The target is a WYL domain-containing protein from an Alphaproteobacteria bacterium, possibly a single domain of it.

Target sequence: MAVANIHKALEEAIRTRRQVELRYMDDDGFRVFEPYVLHVLGGMHRVVSGVQVSHSQDKDMANSWGCLEVAQISEVKLREQTFRPHRGFSSFAVERYQHVTCAVDRS

Starting nanobody, numbered sequentially along the chain: QVQLQESGGGLVQAGGSLRLSCAASGRTIRNYDMGWFRQAPGKEREFVATIYGGIGITYYTDSVKGRFTISRDNAKNTVYLQMNSLKPDDTAVYYCAAVRSQGILGTSPDDYDYWGQGTQVTVSS

The predicted pose of the binder on its target:
């Protein structure tokens, strides 16, 4: 599994504010996700947090904040569709997240 | 709005076990980070454990690692704290807390928007 390639694709998506299609864990389908921040959660778990635009197996999670463990992502494809980050996000990223390696800038 | 109600507290001898429950209503907790905090007499409310929404990762304060287990039952909209090998130092009012998941660590009371009323746990020596 090319975890480093997944991480780099997520960094690219964050820097360019692009949506991604990703496959998470045992999901049968893909999620469309808007990645905001790569960071650590729970002390040692590398995660990507952002907005879940769609969820193939749980439609109630559409357009909700999600936190995905990078190691559990098996595929990432950058979409041409871009997104506008939520206006208040950057003030939270510095103060509230552990070990941020990449985060969306305000635009 | 999310309403939280703790239960399962009581008096137990050192070395014993208790299971706390936190029933949530108003909204499903699937996308909520759920935490347990505790407050002993004369002390500040302190972090015990969190289970993160969606992802299901758990995080514990050092003094309870290996003894306490936080878990969630989305079908019952309930969070549990299984407390084993209890010590007198674990005596406190235990509070359940919730916030919509944002990917934050969740170890400060200020990180949470919704709180239960608390349940007393007393561990006798």

Every structure and outcome here reflects how a computer model sees the interface, and none comes from a laboratory measurement.

## Step 1: position 103

In your view, does swapping the binder's glycine 103 to aspartate, in CDR3, push predicted affinity up or down?

Result: Down. Neither version has a dependable placement on the target, so contacts cannot explain the drop. The starting design remains the current lead.

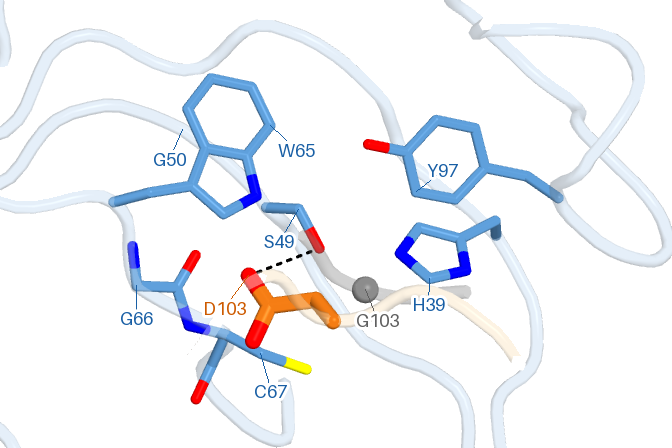
Glycine 103 to aspartate, with the old side chain gray, the new one orange and target residues, including Trp65 and Cys67, blue. These views use one predicted model apiece and draw its polar contacts as dashes; only those that persist from model to model count as bonds in the text.

## Step 2: positions 102 and 105

Does swapping glutamine 102 to arginine and leucine 105 to proline, both in CDR3, strengthen predicted binding?

Result: No, it gets weaker. Arginine adds charge and proline restricts the backbone, but with the placement still uncertain, neither can be singled out. Both are dropped.

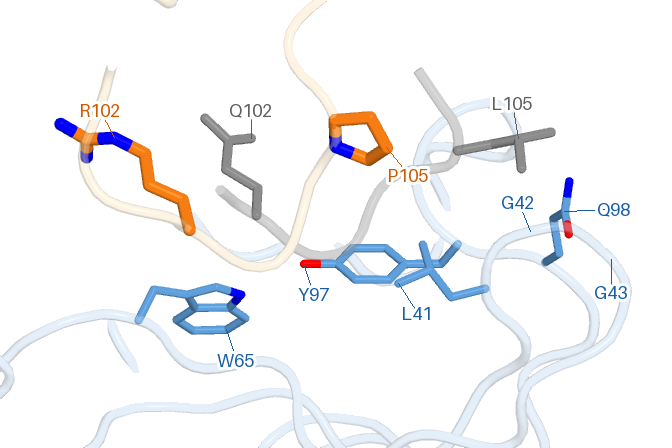
Glutamine 102 to arginine and leucine 105 to proline, with the target's Trp65, Tyr97 and Gln98.

## Step 3: position 59

Does the model favour or disfavour swapping tyrosine 59 to histidine in CDR2?

Result: Neither, it seems. One aromatic ring replaces another, and the binder still has no clear resting place. Tyr59 stays.

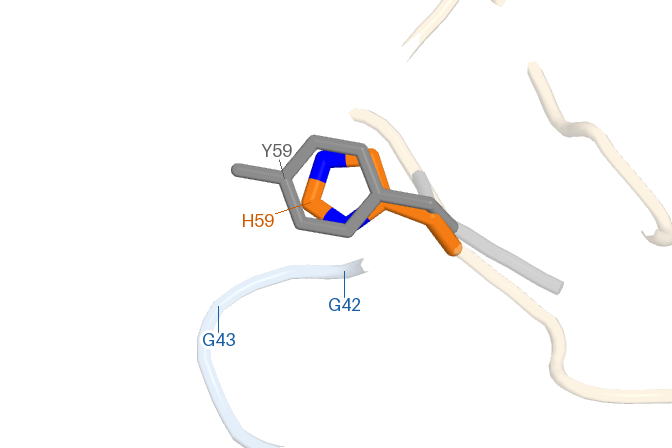
Tyrosine 59 to histidine, with the target's Gly42 and Gly43.

## Step 4: position 103

Does the glycine 103 to asparagine variant gain or lose predicted affinity?

Result: Neither; it is about unchanged. This neutral amide avoids the penalty seen with the similarly sized aspartate, hinting that negative charge is unwelcome here. The placement remains unresolved, and the swap is not kept.

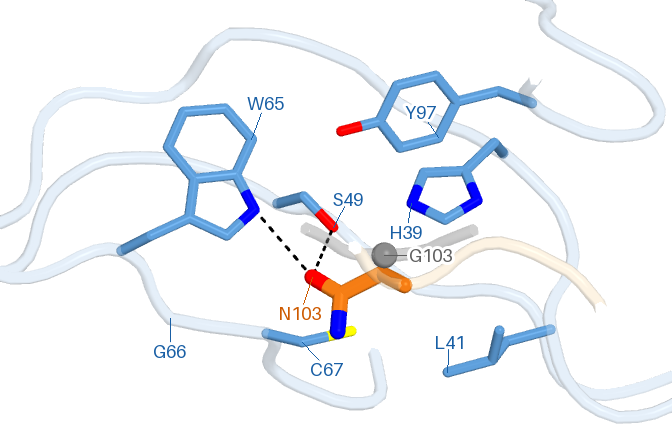
Glycine 103 to asparagine, with the target's Leu41, Trp65 and Cys67.

## Step 5: position 103

What is the likely effect of swapping glycine 103 to lysine?

Result: A predicted loss in binding. Charges of both signs have now fared worse than glycine, so the position may prefer a neutral residue, though there are no reliable contacts to confirm it. The current lead is unchanged.

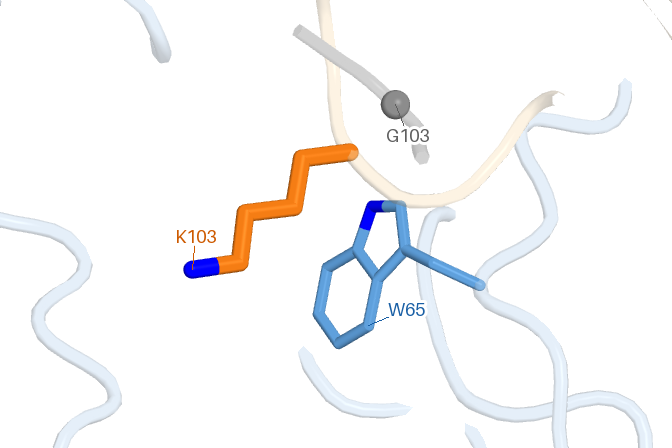
Glycine 103 to lysine, with the old binder laid onto the new pose and the target's Trp65 shown.

## Step 6: position 103

Which way does swapping glycine 103 to histidine push predicted affinity?

Result: Up. The binder now settles into a definite position, with His103 resting against the target's Leu41 and Cys67, both in strands. A flat, largely uncharged ring plausibly covers these nonpolar side chains as glycine cannot. This variant becomes the current lead.

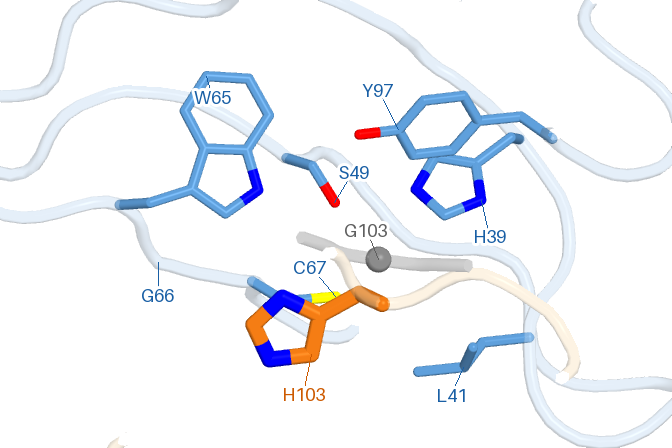
Glycine 103 to histidine, with the target's Leu41, Trp65 and Cys67.

## Step 7: positions 55 and 59

Is binding predicted to strengthen on swapping isoleucine 55 to glutamate and tyrosine 59 to tryptophan, both in CDR2?

Result: No, it gets much weaker, and the placement becomes uncertain again. In the current lead, Ile55 lies against the target's Cys67, Leu68 and Glu69, and Tyr59 covers its Gly42 and Gly43. Glutamate could be repelled by Glu69, or tryptophan could crowd the glycine loop. The pair cannot be untangled, and both are dropped.

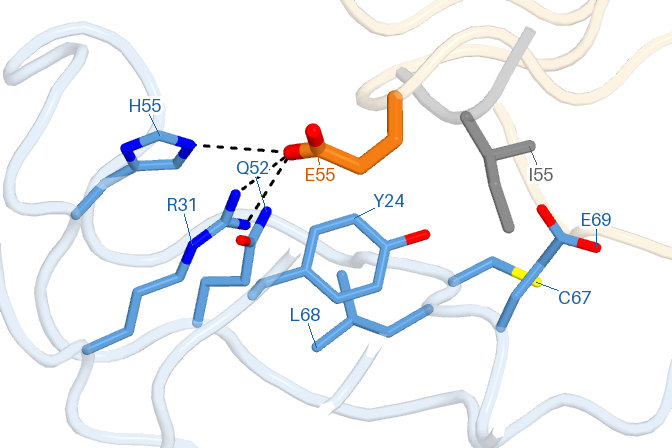
Isoleucine 55 to glutamate, with the target's Cys67, Leu68 and Glu69.

## Step 8: positions 103 and 104

Does swapping histidine 103 to tyrosine and isoleucine 104 to phenylalanine favour or disfavour modelled binding?

Result: It strongly disfavours it. Before the swaps, His103 meets the target's Leu41 and Cys67, while Ile104 meets its Arg96 and Tyr97. Afterwards the model cannot place the binder reliably. Tyrosine may be too long for the histidine's space, but either swap could be responsible. Neither is kept.

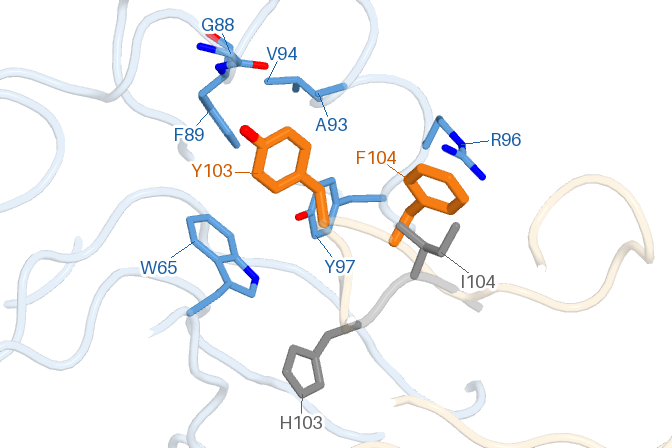
Histidine 103 to tyrosine and isoleucine 104 to phenylalanine, laid onto the earlier pose, with the target's Trp65, Arg96 and Tyr97.

## Step 9: position 30

Tell me whether swapping arginine 30 to leucine, in CDR1, gains or loses predicted affinity.

Result: It loses a great deal. The binder's Arg30 forms a salt bridge with the target's Asp58, which leucine cannot do, and the variant has no settled orientation. That charge pair probably helps hold the binder in place. Arg30 stays.

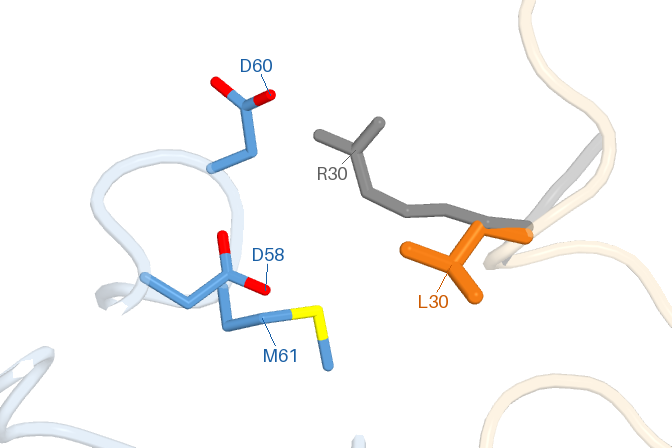
Arginine 30 to leucine, with the target's Asp58, Asp60 and Met61.

## Step 10: positions 102 and 105

What is the likely effect of swapping glutamine 102 to phenylalanine and leucine 105 to glutamate?

Result: A predicted gain in binding. Phe102 keeps the backbone hydrogen bond that glutamine makes to the target's Tyr97 and adds contact with the target's aromatic Trp65 and Phe92. Glu105 sits against the target's Gln98 as leucine does, but also hydrogen bonds to it. Each side chain appears better matched to its neighbours, though their shares of the gain are unknown. Both join the current lead.

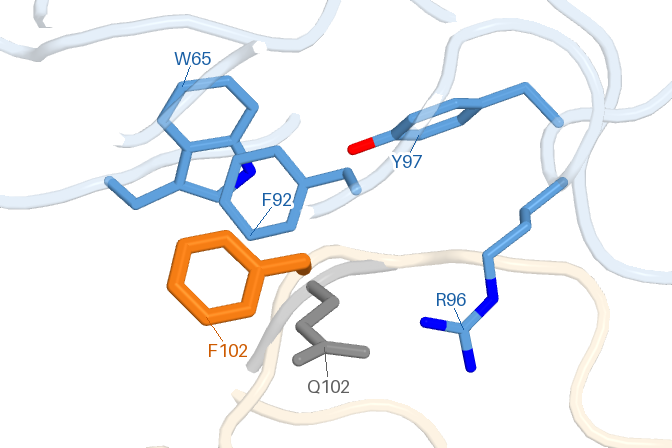
Glutamine 102 to phenylalanine, with the target's Trp65, Phe92 and Tyr97.

## Step 11: positions 30 and 105

Would you expect swapping arginine 30 to serine and glutamate 105 to proline to push affinity up or down?

Result: Far down in the prediction, with no trustworthy placement left. Serine cannot replace Arg30's salt bridge to the target's Asp58, and proline's side chain cannot replace Glu105's hydrogen bond to the target's Gln98. Step 9 suggests that losing the arginine could be enough alone. Both swaps are dropped.

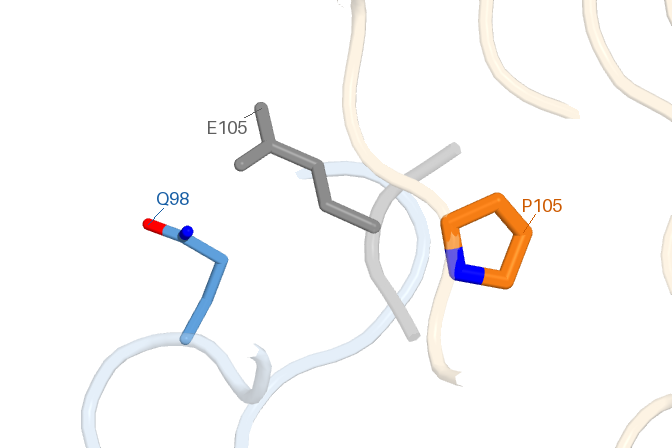
Glutamate 105 to proline, laid onto the earlier pose, with the target's Gln98.

## Step 12: position 54

Does swapping glycine 54 to asparagine, in CDR2, strengthen modelled binding?

Result: No, it gets much weaker, and the binder's position becomes unclear. Gly54 has no consistent contact with the target, so no lost interaction explains this. Perhaps the loop needs glycine's flexibility or small size to present neighbouring Ile55. Glycine stays.

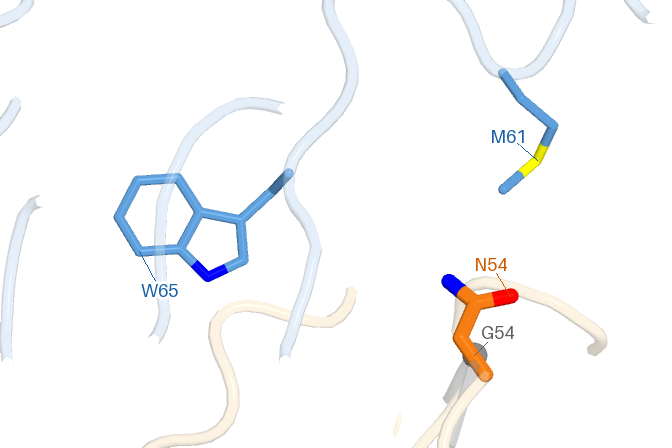
Glycine 54 to asparagine, with the target's Met61 and Trp65.

## Step 13: position 103

Does the prediction favour or disfavour swapping histidine 103 to isoleucine?

Result: It strongly disfavours it. His103's contacts with the target's Leu41 and Cys67 give way to an uncertain placement. Nonpolar character alone is evidently insufficient, and the site may need histidine's flat shape, its polar nitrogens or both. His103 stays.

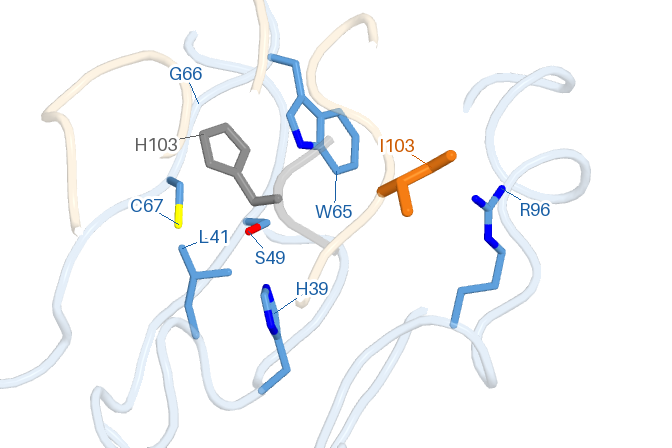
Histidine 103 to isoleucine, laid onto the earlier pose, with the target's Leu41, Trp65 and Cys67.

## Step 14: position 59

Made in the current lead, does the tyrosine 59 to histidine swap gain or lose predicted affinity?

Result: Neither; it stays about the same. Tyr59 lies over the target's Gly42 and Gly43. His59 touches only Gly42 but hydrogen bonds to its backbone, and the binder's Glu105 gains hydrogen bonds to the backbone of both glycines. The new bonds may simply offset the reduced coverage. Tyr59 is retained.

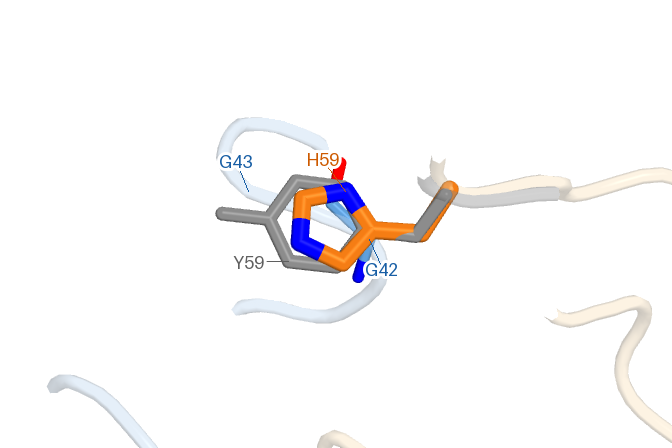
Tyrosine 59 to histidine, with the target's Gly42 and Gly43.

## Step 15: positions 31 and 111

What is the likely effect of swapping asparagine 31 to glutamate in CDR1 and aspartate 111 to glutamate in CDR3?

Result: A large predicted loss, leaving the orientation in doubt. Asn31 only grazes the target's Met61, while Asp111 forms a salt bridge with the target's Arg96. A longer side chain might misalign that bridge, or Glu31 might bring negative charge too near the target's Asp58 and Asp60. Neither explanation is isolated, and neither swap is kept.

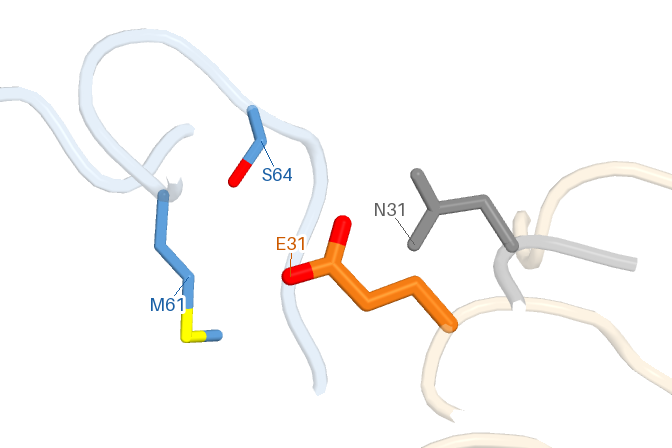
Asparagine 31 to glutamate, with the target's Met61 and Ser64.

## Step 16: positions 31 and 52

Does predicted affinity go up or down on swapping asparagine 31 to glutamine and, in CDR2, tyrosine 52 to arginine?

Result: Sharply down, and the model no longer settles on a placement. Asn31 merely brushes the target's Met61, whereas Tyr52 rests on the target's Leu41. Trading that ring for a flexible, charged chain is a plausible cause, though glutamine may contribute. Both are dropped.

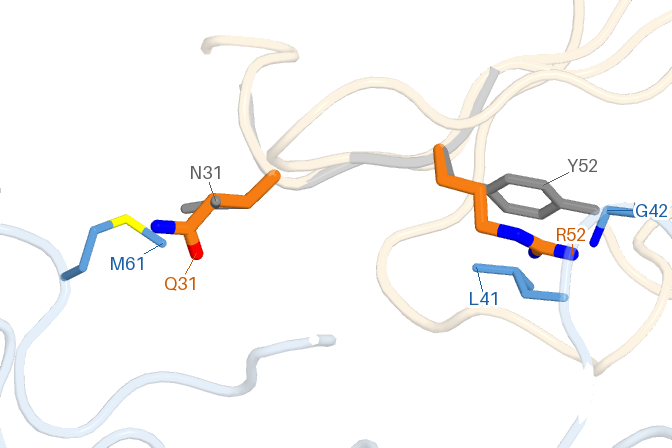
Asparagine 31 to glutamine and tyrosine 52 to arginine, laid onto the earlier pose, with the target's Leu41, Gly42 and Met61.

## Step 17: positions 56 and 104

Does swapping glycine 56 to asparagine in CDR2 and isoleucine 104 to tyrosine in CDR3 strengthen predicted binding?

Result: Yes, it does. Tyr104 meets the target's Arg96 and Tyr97, as isoleucine does, and its ring may offer them a broader surface. The binder's His103 also gains a hydrogen bond to the target's Trp65. Position 56 has no lasting contact before or after, but could affect loop shape, so the credit stays with the pair. Both join the current lead.

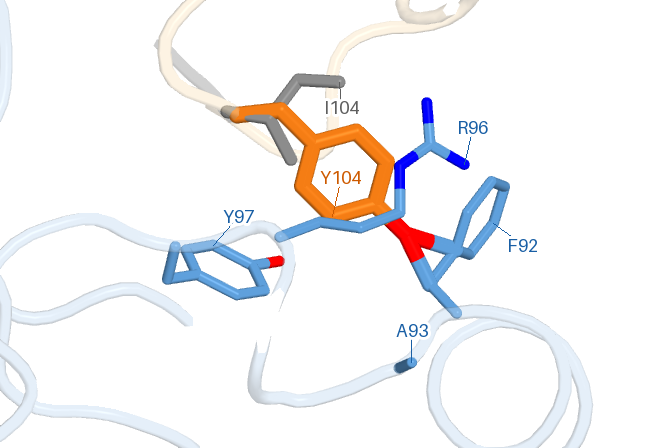
Isoleucine 104 to tyrosine, with the target's Phe92, Arg96 and Tyr97.

## Step 18: positions 103 and 110

Does swapping histidine 103 to valine and aspartate 110 to tryptophan, both in CDR3, favour or disfavour modelled binding?

Result: It strongly disfavours it, and the placement becomes unreliable. Valine removes the ring that touches the target's Leu41 and Cys67 and hydrogen bonds to its Trp65, echoing the isoleucine swap. Asp110 bonds to the target's Arg96 through the backbone, an arrangement that bulky tryptophan might also disturb. Neither is kept.

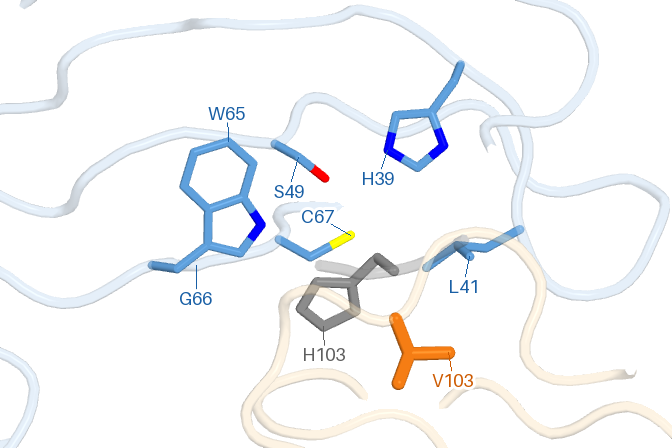
Histidine 103 to valine, with the target's Leu41, Trp65 and Cys67.

## Step 19: positions 52 and 58

Tell me whether swapping tyrosine 52 to arginine and threonine 58 to lysine, both in CDR2, gains or loses predicted affinity.

Result: It loses a great deal, and the binder shifts. Tyr52 covers the target's Leu41 and Gly42, whereas Arg52 meets Leu41 and Cys67. The binder's Thr58 skims Gly42, while Lys58 finds no regular partner.

In the new position, the binder's Arg27 forms a salt bridge with the target's Asp60, and its Asn31 hydrogen bonds to the target's Asp58. However, Ile55 leaves the target's Cys67 and Leu68, and Ile57 leaves the target's Glu69. The new polar links apparently do not make up for that lost packing. Both swaps are dropped.

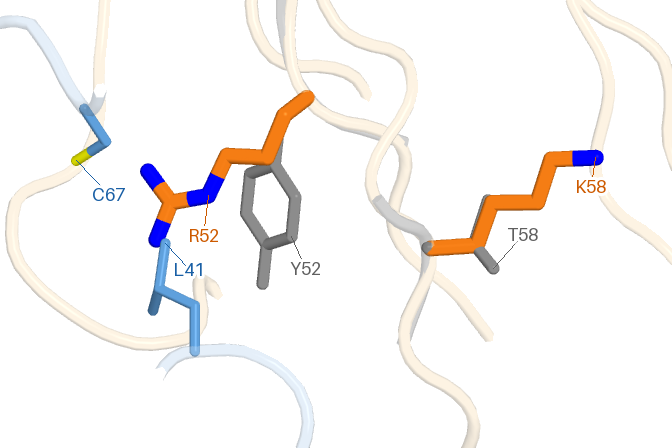
Tyrosine 52 to arginine and threonine 58 to lysine, with the old binder laid onto the new pose and the target's Leu41 and Cys67 shown.

## The overall best design

The best design comes from step 17 and carries Asn56, Phe102, His103, Tyr104 and Glu105. It is predicted to bind far better than the start, with moderate confidence in its modelled interface.

Final sequence: QVQLQESGGGLVQAGGSLRLSCAASGRTIRNYDMGWFRQAPGKEREFVATIYGGINITYYTDSVKGRFTISRDNAKNTVYLQMNSLKPDDTAVYYCAAVRSFHYEGTSPDDYDYWGQGTQVTVSS

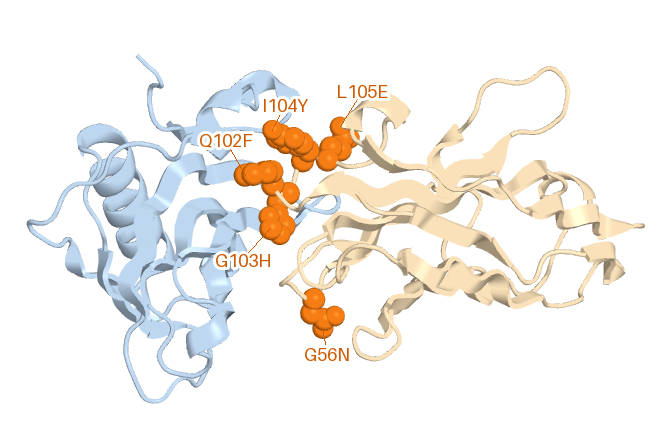
The whole final complex, with the target pale blue, the binder pale orange and side chains that differ from the start as orange spheres.

## What this target wants

The predictions favour histidine at binder position 103, against the target's Leu41 and Cys67 and hydrogen bonded to its Trp65. Beside it, they favour aromatic rings at 102, on the target's Trp65, and at 104, on its Arg96 and Tyr97, plus a hydrogen-bonding glutamate at 105 for its Gln98. Those three were introduced in paired swaps, so their individual value is less certain. The binder's Asp110 and Asp111 hold the target's Arg96 through a backbone hydrogen bond and a salt bridge.

In CDR2, the favoured design lays Tyr52, Ile55 and Ile57 across the target's strands around Leu41, His45 and Cys67 to Glu69. Either tyrosine or histidine suits position 59, by the target's Gly42. The predictions also favour keeping Gly54 and Arg30, although Arg30's salt bridge is not among the final model's main contacts.

They argue against charged or branched aliphatic side chains at 103 and, on evidence from paired swaps only, against adding charge at 52 or 55 or lengthening the side chain at 31.